A protein surface that mixes hydrocarbon with charge poses an awkward problem: a partner must cover the greasy patches without stranding the polar groups beside them. The peptidase C39 domain-containing protein from Acinetobacter offered such a site, with helical leucine, valine and aromatic side chains lying among aspartates, amides and loop backbone. Binding was never measured, and every structure and outcome described here came from computational prediction.

The target sequence was: MCSASVQHIPDNIQSSISKLKVGSIESNSSNIAFIIASAITAKYDKQIDLDLITVYLQAQRNQKNFHYSLLDIKKTFENFNISVEAKKNASPFDLLNLSNEILISIDQQDQLFALVGSSQEYVYLIYGIMNRKALICPLKKSLFIQNFTTNKFLILR

The starting design, an 83-residue minibinder, was: MSKEFKAFKIAFKALLAGGADEAKLKQIVAEAYGPKYAAKILLIVKYLASPASKSNYSEEELKELFKEFEKLVEKVKKMEKQQ

The predicted pose of the binder on its target:
Amino acid sequence: MCSASVQHIPDNIQSSISKLKVGSIESNSSNIAFIIASAITAKYDKQIDLDLITVYLQAQRNQKNFHYSLLDIKKTFENFNISVEAKKNASPFDLLNLSNEILISIDQQDQLFALVGSSQEYVYLIYGIMNRKALICPLKKSLFIQNFTTNKFLILR
Amino acid sequence: MSKEFKAFKIAFKALLAGGADEAKLKQIVAEAYGPKYAAKILLIVKYLASPASKSNYSEEELKELFKEFEKLVEKVKKMEKQQ
């Protein structure tokens, strides 16, 4: 689904990603913490310590299960005084509007991502971090609009 | 032993046992650290207790956890000052 032909990530998105710090806590939620941090930096130009994101995320679970719900993630944002709007059942028209937002969702492969920016033709999805590099997916807006109508979204406001 | 370590041990052991009254634990943390950060500091204790696979910790193990706890408390204080 991600475009392999996109050679250039827009400078504003690359700049936002470059501000992200690597956390020191080794955990099963480190990708989730990076995704949350990516959304916050993209929306507010604000760098929250990834270790604190991990701590607040894991503090909300009574079990060591690393399958976090969007509600767990919403509560984590609230601990940083960040308001998010939940949305579901987005039409293709709604998805076109959402393509210009900063948001978090779960794809059809049950993988969490943050939409951290867009260009005229693409949205840019962060799926986590590997080898100190962001896992970024350039996705054509037409594919986003077509394939995400069943998703639930957390929209940063 | 410091009041901070005593508060940490009480909150940590209560969370391990389950059925903890979180309002009471928040008060215990607030008595040691002040009320401003107490809720966030309790989240750190909950985090440290969440992966627990055992019900008993040695004093040495608790001291090591307390070192990690204190590092995270300083991160909370730093973040709150930047707001």

The binder faced the site with its third and fourth helices. Each round mutated the best design so far, called the parent.

Round 1 combined S50G and K75Q, and the variant was predicted to be a far weaker binder than the parent. Binder S50, in helix 3, had only grazed target Q58 and R61, whereas K75, in helix 4, had lain against target D49, D51 and L52 and formed salt bridges with the aspartates. The variant found no reliable pose. Lost charge or a helix loosened by glycine could have been responsible.

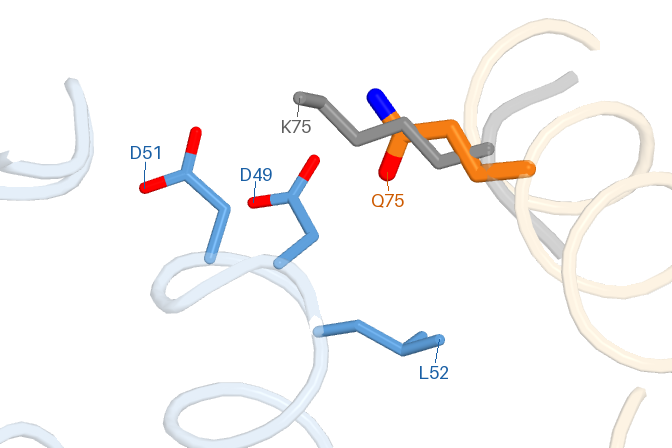
K75Q beside target D49, D51 and L52, with the old side chain gray, the new one orange and target residues blue. Throughout, dashed lines are the polar contacts of just the one model drawn; the text counts only contacts that most of the models share.

In round 2, the K75L variant engaged the target far less strongly than the parent in the prediction. Leucine offered hydrocarbon for target L52 but no charge for the aspartates, and again no dependable pose emerged. This single mutation suggested that the acidic patch needed a cation.

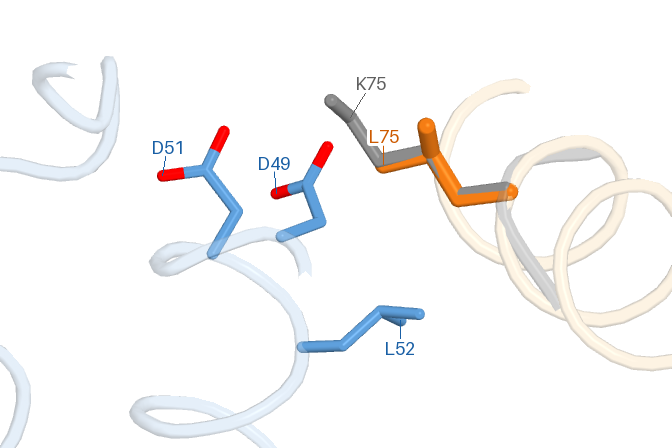
K75L laid onto the parent's pose, with target D49, D51 and L52.

Round 3 brought I44T, a large downgrade to predicted binding. Binder I44, in helix 3, had scarcely reached target V55, yet the variant could not be placed with confidence. So faint a contact did not explain the loss; perhaps the polar hydroxyl disturbed the binder's own packing.

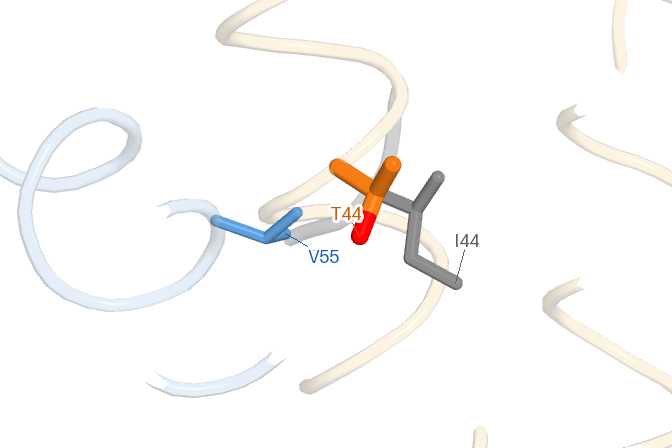
I44T laid onto the parent's pose, with target V55.

The L43P variant of round 4 was expected to bind far more weakly than the parent. Binder L43 had rested on target Y56, A59 and N79, and with proline the pose became uncertain. Proline lacks a backbone NH, so it probably distorted helix 3 as well as removing leucine's reach.

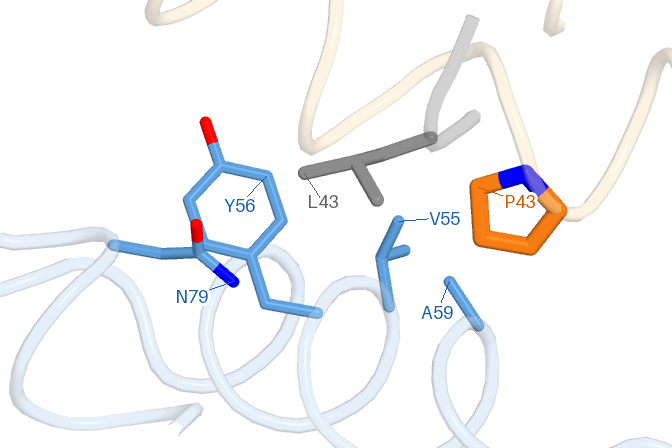
L43P laid onto the parent's pose, with target V55, Y56, A59 and N79.

In round 5, I44A left the binder engaging the target far less strongly, as modelled. The light touch on target V55 gave way to no settled pose. Alanine is nonpolar and favors helices, so with the threonine result this implied a need for some hydrophobic bulk at binder position 44.

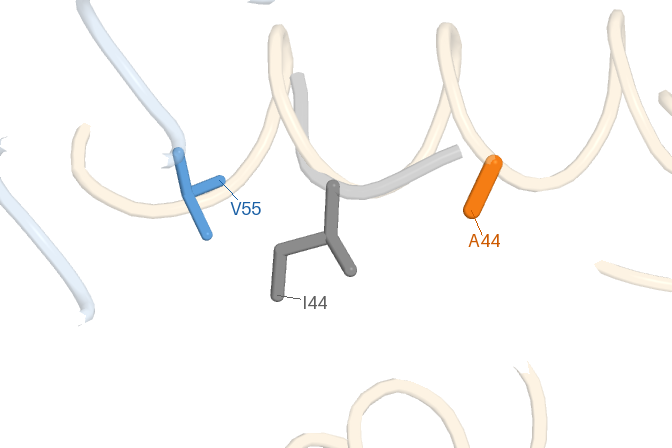
I44A laid onto the parent's pose, with target V55.

Round 6 paired K40R with K75H, and the computed effect was a severe downgrade. Binder K40, in helix 3, had lain on target Y56 and hydrogen-bonded to the backbone of target N79. No reliable pose remained. Histidine, short and mostly neutral, was a plausible misfit for the aspartates, but the effect of arginine could not be separated from it.

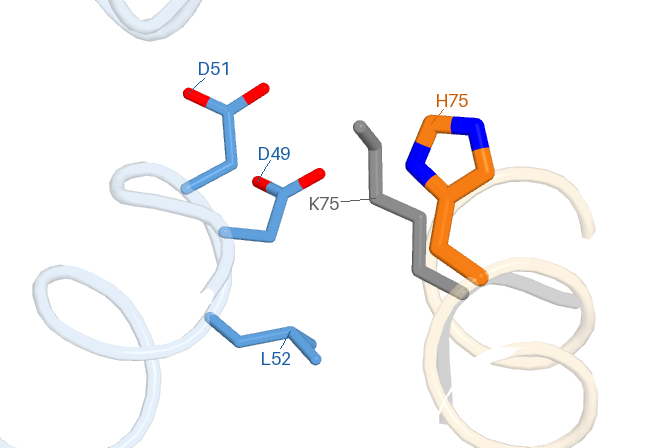
K75H laid onto the parent's pose, with target D49, D51 and L52.

Round 7 gave the Y47H variant, predicted to be a weaker binder than the parent. Binder Y47, in helix 3, had spanned target I25, V55 and Q58. Histidine kept V55 and made a hydrogen bond to Q58 but lost I25, suggesting that the larger ring's coverage was worth more than the new bond.

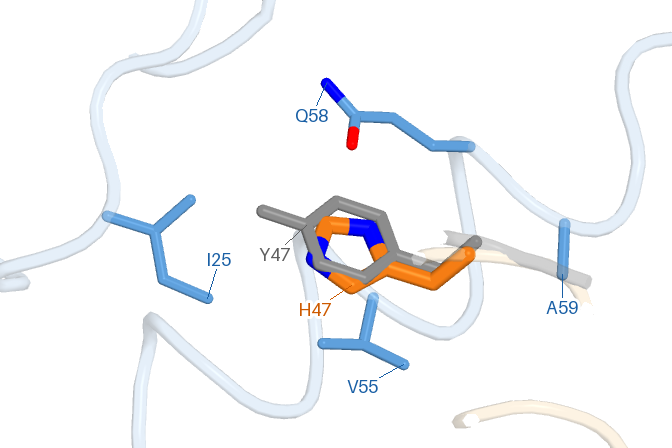
Y47H with target I25, V55, Q58 and A59.

In round 8, the M79Q variant was modelled as engaging the target far more strongly, and it became the parent. Methionine, in helix 4, had contacted target L52 and F80. Glutamine lay against I48 and L52 and hydrogen-bonded to the backbone of D49. Its amide apparently satisfied a polar group in the target loop while its methylenes preserved packing.

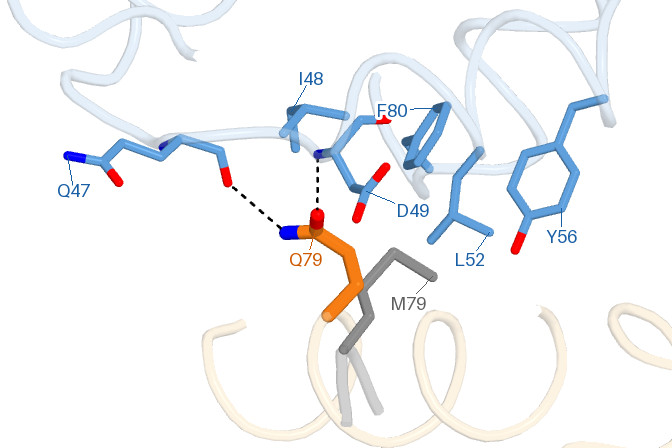
M79Q with target Q47, I48, D49, L52, Y56 and F80.

Round 9 tested Q79F, which was about neutral for predicted binding, so glutamine stayed. Phenylalanine gave up the backbone hydrogen bond but covered target I48, L52 and F80, and binder V76 gained contact with target Y56. Broader nonpolar packing seemed able to compensate for the bond.

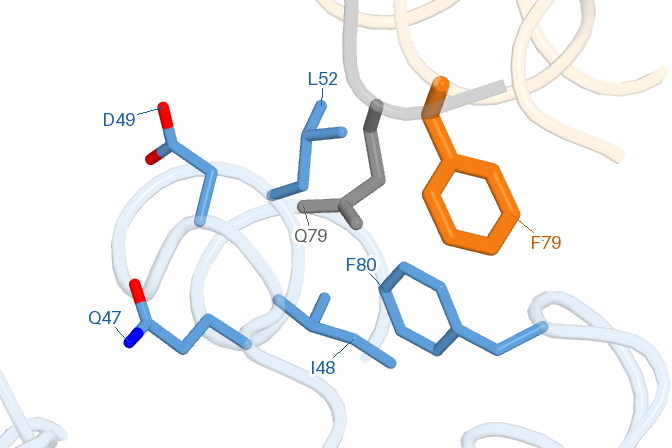
Q79F with target Q47, I48, D49, L52 and F80.

Round 10 combined I44V and V76I, giving a predicted stronger binder, and both mutations were carried forward. Binder residue 44 still only brushed target V55, and residue 76, in helix 4, still sat on target L52. One methylene had been removed and another added, but the unchanged contacts did not reveal which mattered.

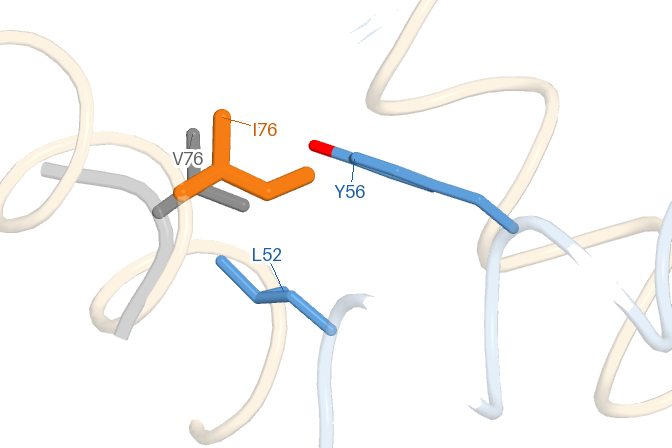
V76I with target L52 and Y56.

In round 11, the reversion V44I engaged the target less strongly than the parent in the model. Valine therefore earned some credit, at least alongside binder I76. Both side chains merely skimmed target V55, so the cause was presumably internal fit, with valine supplying enough nonpolar bulk without crowding.

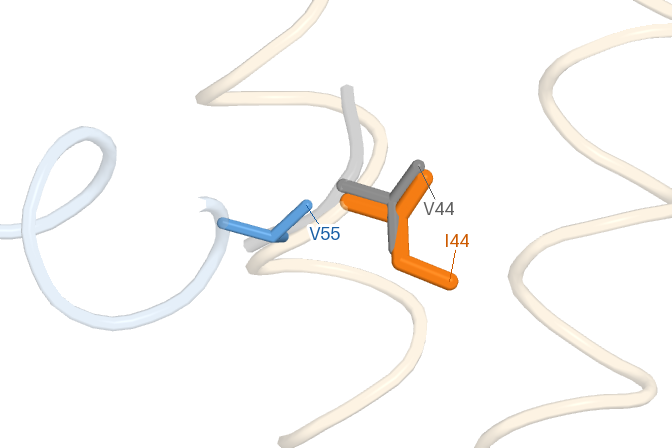
V44I with target V55.

Round 12 introduced P51N, a predicted upgrade that joined the parent. The binder's proline, in helix 3, had made no lasting contact with the target, whereas asparagine hydrogen-bonded to target Q58 and R61. An amide can both donate and accept hydrogen bonds, which likely suited this polar edge.

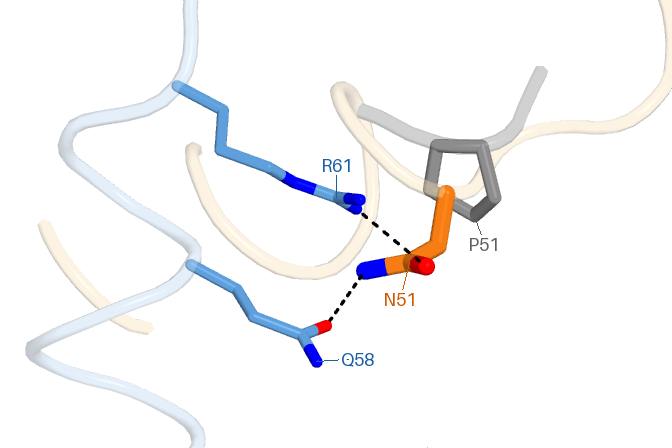
P51N with target Q58 and R61.

Round 13 paired K46R with Q82L, and the variant was predicted to bind about as well as the parent, which was retained. In binder helix 3, arginine kept lysine's contact with target A59 and added a hydrogen bond to its backbone. In the binder's tail, Q82 had grazed target K46 and Q47, and leucine grazed only Q47. Binder Q83 also gained packing and a backbone hydrogen bond at target F80. These peripheral contacts may have been too exposed to add much.

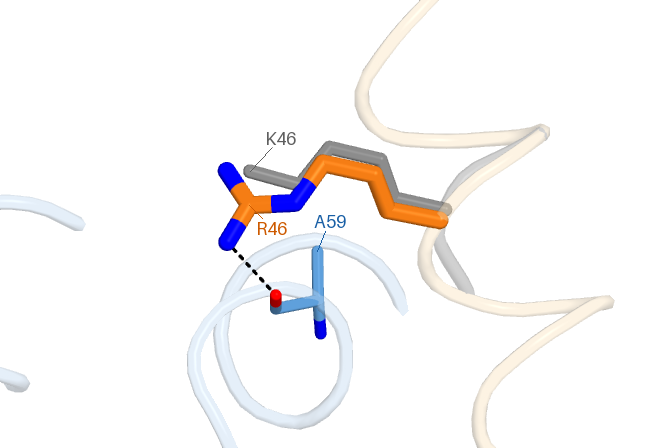
K46R with target A59.

In round 14, the L43W variant had a far weaker computed hold on the target than the parent. Tryptophan kept leucine's contacts with target Y56 and A59 and also reached target N79, but binder K40 lost its packing and backbone hydrogen bond there. The bulky indole appeared to displace a useful neighbor.

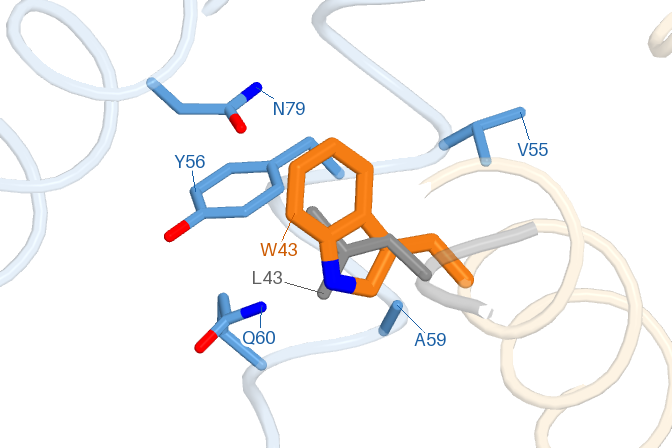
L43W with target V55, Y56, A59, Q60 and N79.

Round 15 tried Q79I, a downgrade to predicted binding. In this parent, glutamine hydrogen-bonded to the backbone of target Q47 and D49 and lay against I48, L52 and F80. Isoleucine retained only L52, and binder K75 lost its packing on target D51. Like methionine, it seemed to offer neither glutamine's polar anchoring nor phenylalanine's breadth.

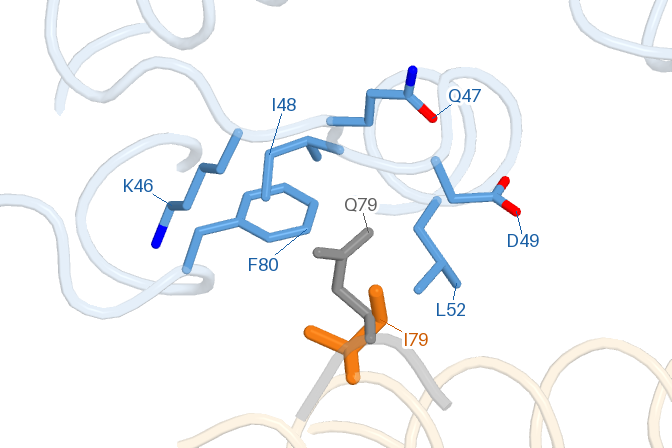
Q79I with target K46, Q47, I48, D49, L52 and F80.

Round 16 combined L72G and Q82D, yielding what was expected to be a far weaker binder than the parent. Binder L72 had covered target V55, while Q82 had only skirted target K46 and Q47. The variant had no trustworthy pose. Glycine probably uncovered V55 and loosened helix 4, although the added negative charge might have contributed.

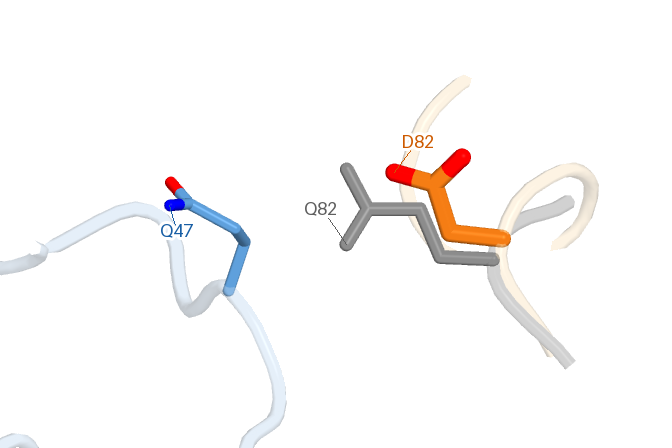
Q82D laid onto the parent's pose, with target Q47.

The best design was thus that of round 12, carrying I44V, P51N, V76I and M79Q. It had a confidently modelled interface and was predicted to bind far better than the start.

Its sequence was: MSKEFKAFKIAFKALLAGGADEAKLKQIVAEAYGPKYAAKILLVVKYLASNASKSNYSEEELKELFKEFEKLVEKIKKQEKQQ

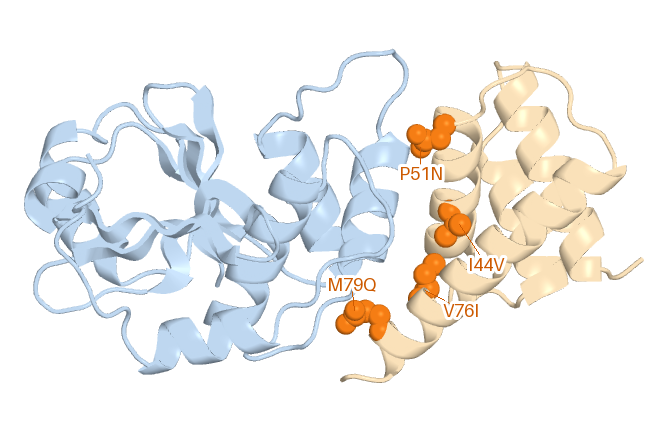
The final complex, with the target pale blue, the binder pale orange and the side chains that differ from the start as orange spheres.

The predictions favored a hydrophobic center with well-matched polar partners around it. On the binder, that meant leucine at 43 against target Y56 and A59, a large aromatic at 47 across target I25, V55 and Q58, and aliphatic residues at 72 and 76 over target V55 and L52. Binder position 44 did best with valine, despite hardly meeting the target.

Around this center, the models favored binder K75 for target D49 and D51, binder K40 reaching the backbone of target N79, and binder N51 for target Q58 and R61. Binder position 79 was best served by glutamine bonding to the target loop, or by phenylalanine packing broadly beside it. The changes to avoid were loss of charge at binder position 75, proline or tryptophan at 43, alanine or threonine at 44, histidine at 47, and methionine or isoleucine at 79. Glycine in the contacting helices was also suspect, although it was never tested alone.